The target was the sensor histidine kinase NatK C-terminal domain-containing protein from Erysipelotrichales.

Target sequence: MFEYFLVFEKEESLNLELQPLSDLLNYIRENIEFMQQDDMNITYTLEDEHYQIACNIEMLQRAMDNLFSNMHKYADHSATAIVHGICEGNQYQLYMSNQICIDDEKVESNRIGLKSVEKIIMMHNGTVNIDVKGNTFTVVLELPLVIAE

Starting minibinder sequence: QLTMEEKRELVRKIVDRLMKEEGVDAEARITTYEVPNGEVHAIVKVKASEEFVEKLREVLKDENVVVIR

Predicted complex (target, then binder):
């Protein structure tokens, strides 16, 4: 059910527009600051340069909401989570890492919770990679950058 | 503990060695970052086959490195 709904939205929202990178980064920062106000330990650095992203910004904002809500839900809040965003070549690379208690059901639920993020990012010609090593859950998300003129 | 530059150089050497051993000529980009406990972690993006990426992951499994395509 949910997967079919996302596919339908993907087809309706394939009309991508150039938006400033800074608008997406401000939205990400707002998500992080909300979680910090809710006593989650997060350190972050978000590189911002004069680039654009071809996107449906509302879909990307929905993806970011799901991404950070998932981190908030599954992270071990006694440890510090990390968010690093950099401009790497022609891609924006968003690295996110948090500690978890090793629990196969929670790891699988975490991965399932990110499937909508993966689909939205793929619709934007990006990628999402998930890596789990011991107690460390890592997501690396990349989106193509366009040089602003 | 390695600095971010020392980590980058170590990871670069490992990636380059595996590429030479496997006969792979591909672009690899390395990003390093410091986590709160003082450790330096890295991301390697390599435009290569899934087979090569898996071999690289195995070689780097103890190095605090995430390999992506």
């Amino acid at each position: 059910m949910f997967e079919y709904f996302l596919v339908f939205e993907k087809e309706e929202s394939l009309n991508l527009e150039l938006q400033p990178l800074s608008d997406l980064l401000n939205y990400i920062r707002e998500n992080i600051e909300f979680m910090q106000q809710d006593d989650m330990n997060i350190t972050y650095t978000l590189e911002d340069e004069h680039y654009q992203i071809a996107c449906n910004i509302e879909m990307l904002q929905r993806a970011m909401d799901n991404l950070f809500s998932n981190m908030h839900k599954y992270a071990d809040h006694s440890a510090t989570a990390i968010v690093h965003g950099i401009c790497e070549g022609n891609q924006y690379q968003l690295y996110m890492s948090n500690q978890i208690c090793i629990d196969d059901e929670k790891v699988e639920s975490n991965r399932i919770g990110l499937k909508s993020v993966e689909k939205i990012i793929m619709m934007h010609n990006g990628t999402v990679n998930i890596d789990v090593k011991g107690n460390t859950f890592t997501v690396v998300l990349e989106l193509p950058l366009v040089i602003a003129e | 503990q390695l600095t971010m530059e020392e980590k980058r150089e170590l990871v670069r050497k490992i990636v380059d060695r595996l590429m030479k051993e496997e006969g792979v000529d591909a672009e690899a980009r390395i990003t390093t970052y410091e986590v709160p406990n003082g450790e330096v972690h890295a991301i390697v993006k390599v435009k290569a086959s899934e087979e090569f990426v898996e071999k690289l992951r195995e070689v780097l499994k103890d190095e605090n490195v995430v390999v992506i395509r």

Nothing was measured in a laboratory: all structures were predicted, and each effect was judged from the computed interface.

## Step 1: I43R

Binder residue I43, on strand 2, rested against target Q93, Y95 and V140. With I43R, predicted binding was weaker, and the binder could not be placed reliably. A long, charged side chain probably suited this largely nonpolar patch poorly. The starting design remained the reference, the design on which each new substitution was made and judged.

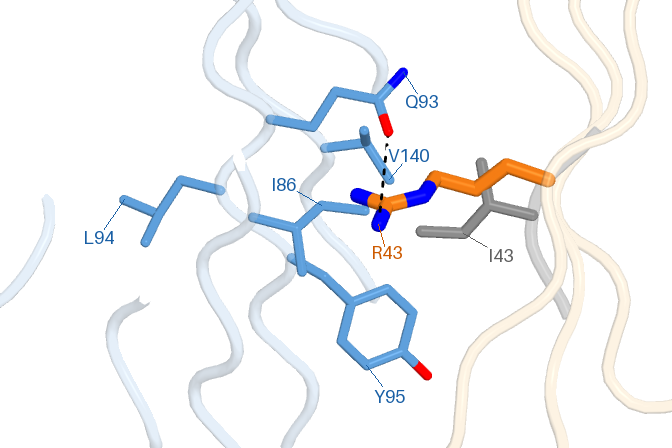
I43R near target Q93, Y95 and V140, with the old side chain gray, the new one orange and target residues blue. Each close-up shows one of several predicted models, with close polar atoms joined by dashes; the description keeps to bonds found in a majority of the models.

## Step 2: T31Y

On binder strand 1, T31 touched target I86 and hydrogen-bonded to Q93. Predicted affinity fell with T31Y, which was set aside. No dependable binding arrangement emerged, perhaps because the ring was too bulky for the space threonine had occupied.

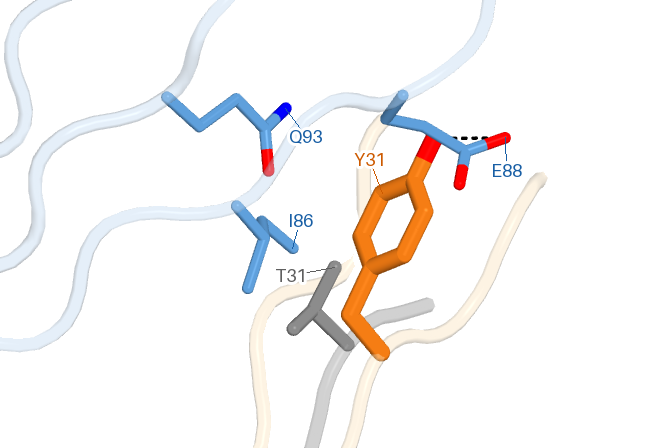
T31Y beside target I86, E88 and Q93.

## Step 3: V66E

V66E replaced a valine on binder strand 3 that lay against target D131 and T138. The modelled interaction got weaker, and the reference stood. The binder's placement became uncertain, but repulsion between the new carboxylate and target D131 was a plausible cause.

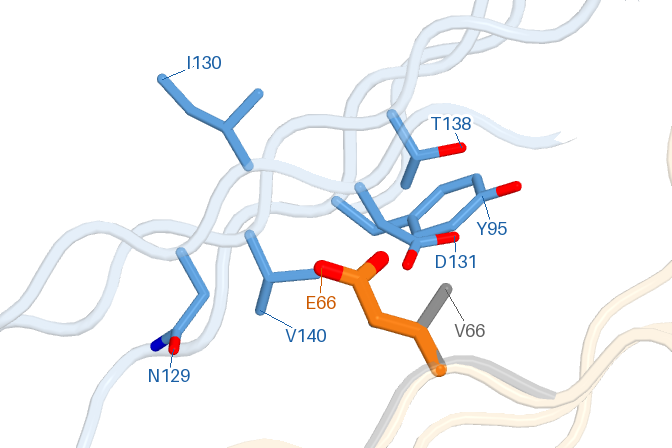
V66E, laid onto the earlier design's pose, near target Y95, D131 and T138.

## Step 4: I68K

Further along strand 3, binder I68 contacted target N129 and V140. I68K was expected to reduce affinity and was dropped. The prediction gave no trustworthy complex; lysine probably made a poorer partner for the target's valine than a branched hydrocarbon had.

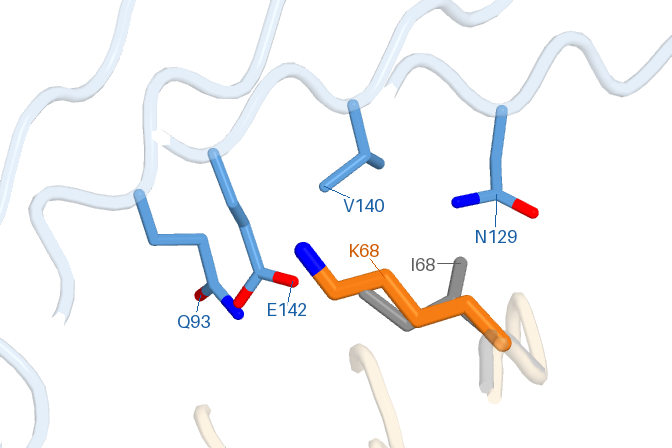
I68K, laid onto the earlier design's pose, near target N129, V140 and E142.

## Step 5: L10F and R69N

L10F changed a binder helix 1 residue with no lasting target contact, while R69N changed the terminal residue, which grazed target N129 and E142. Predicted affinity was essentially unchanged, and neither was kept. Binder F10 made no steady contact and N69 only brushed target N129, consistent with both lying outside the main interface.

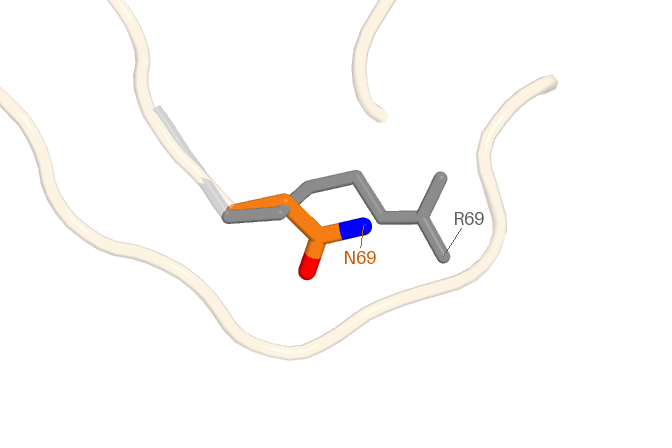
R69N, with no target residue close enough to be drawn.

## Step 6: Y33F

Y33F removed the hydroxyl from a ring on binder strand 1 that lay against target H84 and Y95. Predicted binding was much stronger, and this variant became the reference.

Binder F33 kept those partners and added target I86. Elsewhere, binder T31 and H41 gained hydrogen bonds to target E88 and Y95, respectively, and target V140 met binder V66 while losing binder I43. A fully nonpolar ring probably settled better here, with no hydroxyl to strip of water.

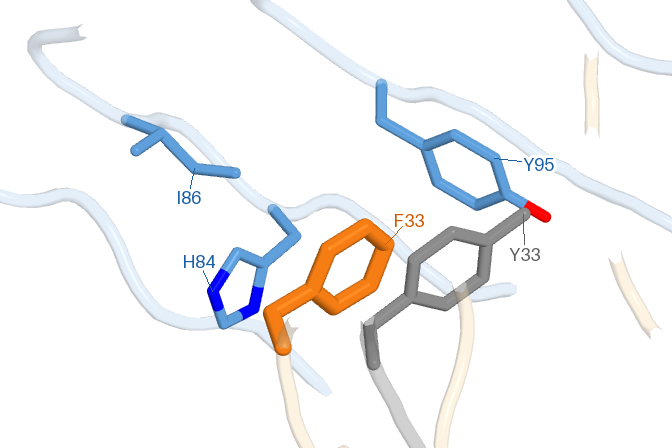
Y33F among target H84, I86 and Y95.

## Step 7: T31I and I68V

Binder T31 now touched target I86 and hydrogen-bonded to E88 and Q93, while binder I68 met target N129, V140 and E142. When T31I and I68V were combined, predicted affinity fell sharply, and both were discarded. No reliable complex was found. Losing the hydroxyl at 31 or shortening the side chain at 68 could each have contributed.

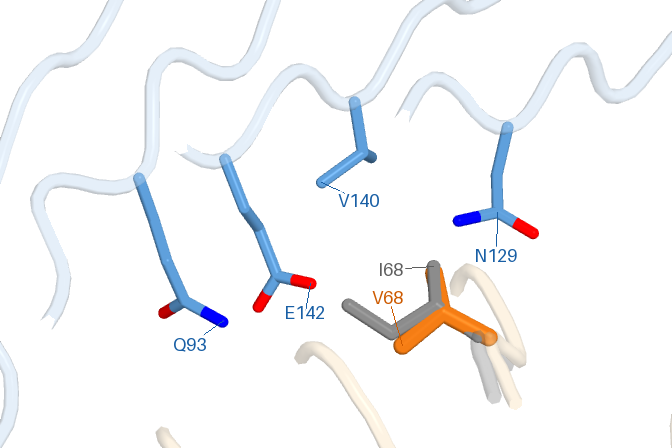
I68V near target N129, V140 and E142.

## Step 8: R29Q and T31Y

R29Q and T31Y altered neighbours on binder strand 1. R29 had formed a salt bridge with target E88, and T31 had engaged target I86, E88 and Q93. The modelled interaction got much weaker, so the reference stayed.

Binder Q29 had no steady partner, and Y31 retained only target I86. Binder F33, I43 and I68 also lost some packing. The missing polar links probably mattered, although the cost could not be divided between the substitutions.

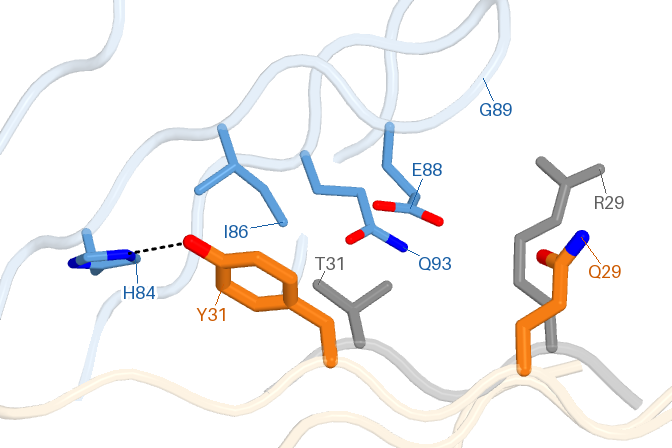
T31Y and R29Q near target I86, E88 and Q93.

## Step 9: F33R and R57K

F33R replaced the binder ring lying against target H84, I86 and Y95; R57K changed a helix 2 residue that skimmed target N129. The pair was expected to reduce affinity greatly and was not retained.

Binder R33 still touched target H84 and Y95 and hydrogen-bonded to the H84 backbone and Q93, but lost I86. Binder K57 made no steady contact, and T31 lost its hydrogen bond to target E88. The new bonds may not have repaid the cost of burying a charge in place of a ring, though R57K could have shared the blame.

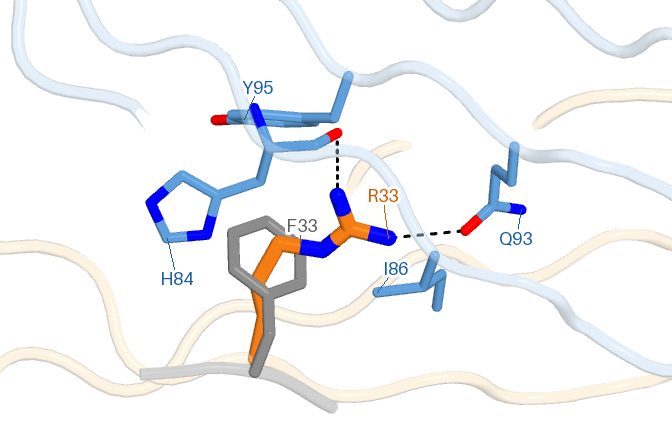
F33R among target H84, I86, Q93 and Y95.

## Step 10: I43A

I43A trimmed the binder side chain that sat against target Q93 and Y95. Predicted binding was far weaker, and isoleucine stayed. The variant had no convincing placement. Together with I43R, this suggested that the position needed both bulk and nonpolar character.

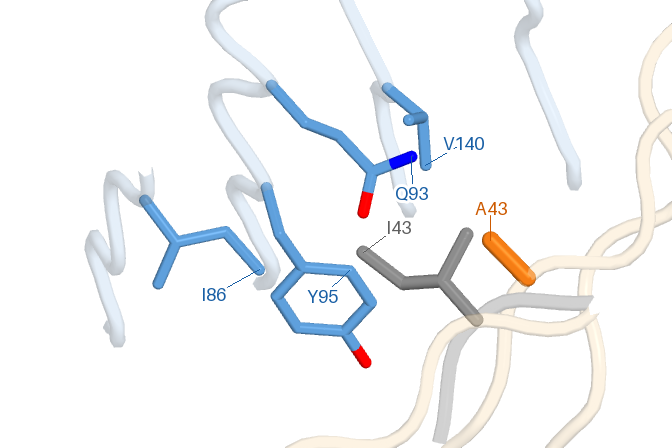
I43A near target Q93, Y95 and V140.

## Step 11: K47N

Binder K47 lay in a loop without consistent target contact. K47N left the modelled interaction about the same and was not adopted. Asparagine found no partner either, which probably explained the indifference.

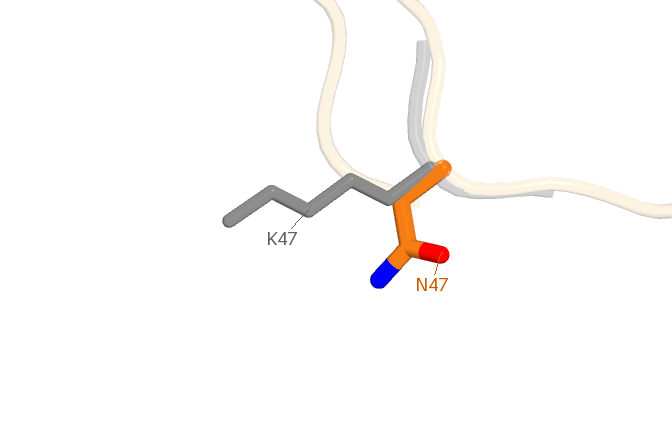
K47N, with no target residue near enough to show.

## Step 12: V66A and R69N

V66A shortened a binder residue touching target Y95, T138 and V140, and R69N replaced the arginine that grazed target N129 and E142. Predicted affinity rose, and both entered the reference.

Binder A66 kept contact with target Y95, and N69 made a backbone hydrogen bond to target N129. On binder helix 2, R57 hydrogen-bonded to target N129, and E54 formed a salt bridge with target K133 while nearing the like-charged D131. Binder T31 lost its packing on target I86 and its bond to Q93. Smaller side chains may have let strand 3 sit closer to the target. R69N had appeared neutral in step 5, but in another background, so neither substitution earned sole credit.

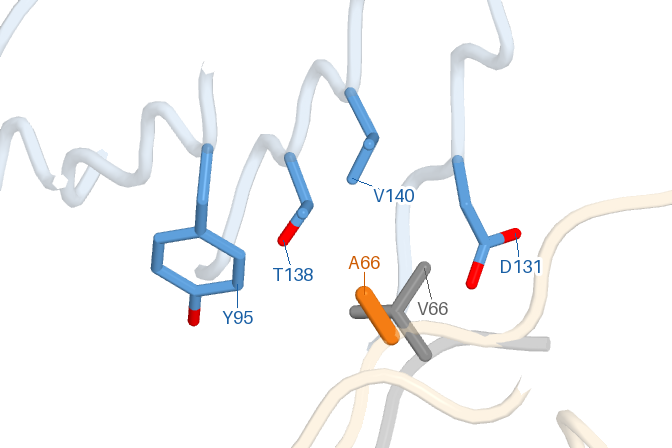
V66A near target Y95, T138 and V140.

## Step 13: K45R and I68K

Binder K45, on strand 2, formed a salt bridge with target E142, and binder I68 lay against target N129, V140 and E142. With K45R and I68K, the modelled interaction got far weaker, and the pair was rejected. The binding geometry was left unresolved. I68K had already been unfavorable alone, so arginine's suitability at 45 remained unknown.

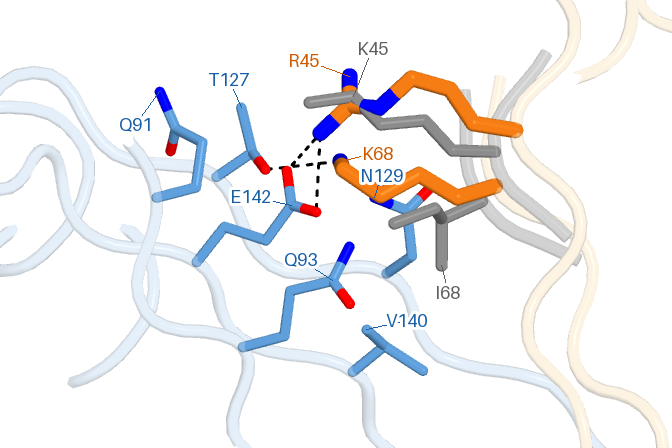
I68K and K45R near target N129, V140 and E142.

## Step 14: V53K

V53K put a charge on binder helix 2, where valine had made no steady target contact. Predicted affinity fell steeply, and valine was retained.

K53 made no steady contact either. Binder E54 lost its salt bridge to target K133, binder V65 gained a backbone bond to that residue, and binder R57 traded its bond to target N129 for a salt bridge with D131. These mixed shifts did not explain the loss; lysine may have disturbed the binder's own packing.

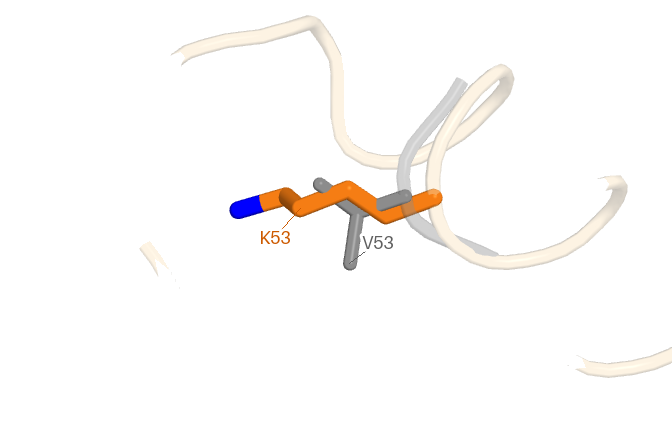
V53K, with no target residue within drawing range.

## Step 15: E63Y

E63, in the binder loop before strand 3, had no regular target partner. Predicted binding was much the same with E63Y, and the reference was unchanged. The ring also made no lasting contact, so its extra surface apparently went unused.

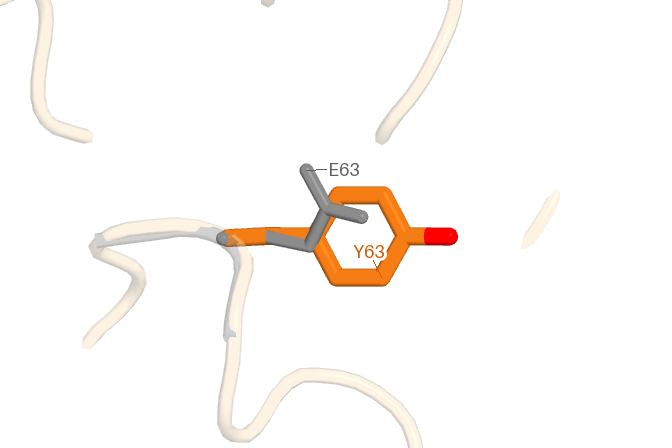
E63Y, with no target residue close enough to appear.

## Step 16: K45M

K45M removed the charge from the binder lysine paired with target E142. It was expected to reduce affinity markedly and was abandoned. The binder no longer had a well-defined placement. Because methionine has a similar, unbranched shape, the lost salt bridge was the likeliest cause.

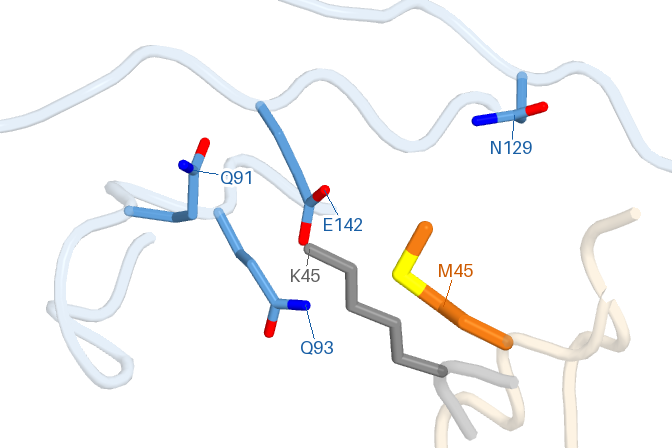
K45M near target Q91, Q93 and E142.

## Step 17: K61L

Binder loop residue K61 lay against target K133. The modelled interaction got stronger with K61L, which joined the reference.

L61 only brushed target K133, which gained a backbone hydrogen bond from binder L60 and contact with binder E63. Binder R57 formed a salt bridge with target D131, while binder E54 left both D131 and K133, and binder A66 lost contact with target Y95. Removing a positive charge beside the target's lysine probably helped the loop settle.

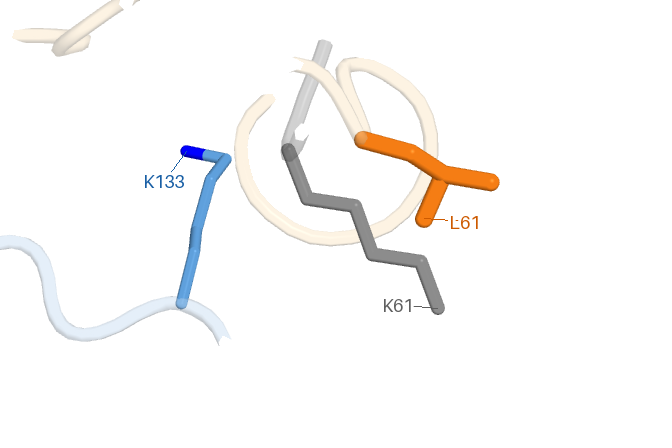
K61L beside target K133.

## Step 18: T31N and I68D

T31N changed a binder residue by now only lightly touching target I86, E88 and Q93; I68D replaced the isoleucine against target N129, V140 and E142. Predicted binding was weaker, and neither was carried forward.

Binder N31 kept the same faint contacts. Binder D68 hydrogen-bonded to target Q93 and N129 and still touched V140 and E142, while binder A66 gained contact with target D131. Repulsion between D68 and target E142 may have outweighed the new bonds, though T31N could also have contributed.

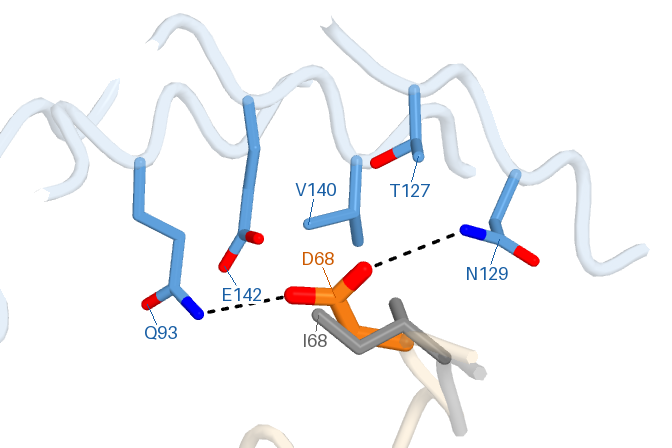
I68D near target Q93, N129, V140 and E142.

## The resulting design

The best design overall came from step 17 and carried Y33F, K61L, V66A and R69N. Its interface was confidently modelled, and its predicted binding was far stronger than at the start.

Final sequence: QLTMEEKRELVRKIVDRLMKEEGVDAEARITTFEVPNGEVHAIVKVKASEEFVEKLREVLLDENVAVIN

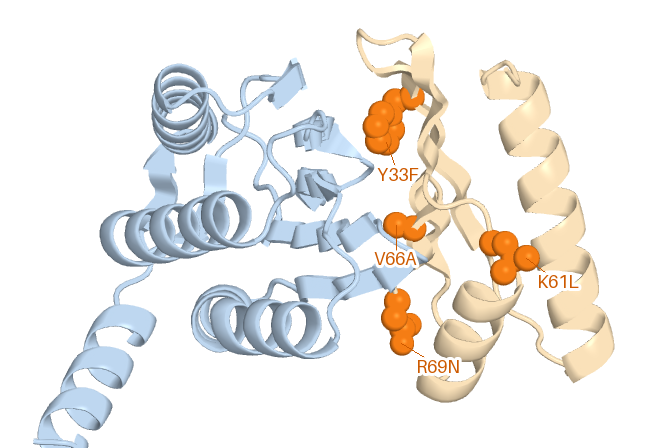
The final complex, with the target pale blue, the binder pale orange and side chains that differ from the start as orange spheres.

The predictions favored nonpolar side chains against the target's sheet: phenylalanine at binder position 33 on target H84 and Y95, isoleucine at 43 on target Y95, and isoleucine at 68 on target N129, V140 and E142. Binder V35 and H41, never varied, extended this surface to target I82. Complementary charges flanked it, notably binder K45 with target E142, and also binder R57 with target D131.

Backbone hydrogen bonds ran from binder V65, V67 and N69 to target K133, D131 and N129, respectively. Along this edge, the predictions favored a small alanine at binder 66 together with asparagine at 69, and an uncharged leucine at 61.

They disfavored, in the binder, arginine or alanine at 43, tyrosine at 31, loss of the charge at 45, glutamate at 66, and lysine at 53 or 68. Variants that traded nonpolar side chains at 33 or 68 for charged ones all had weaker predicted binding, even when new hydrogen bonds formed, although most carried a second substitution.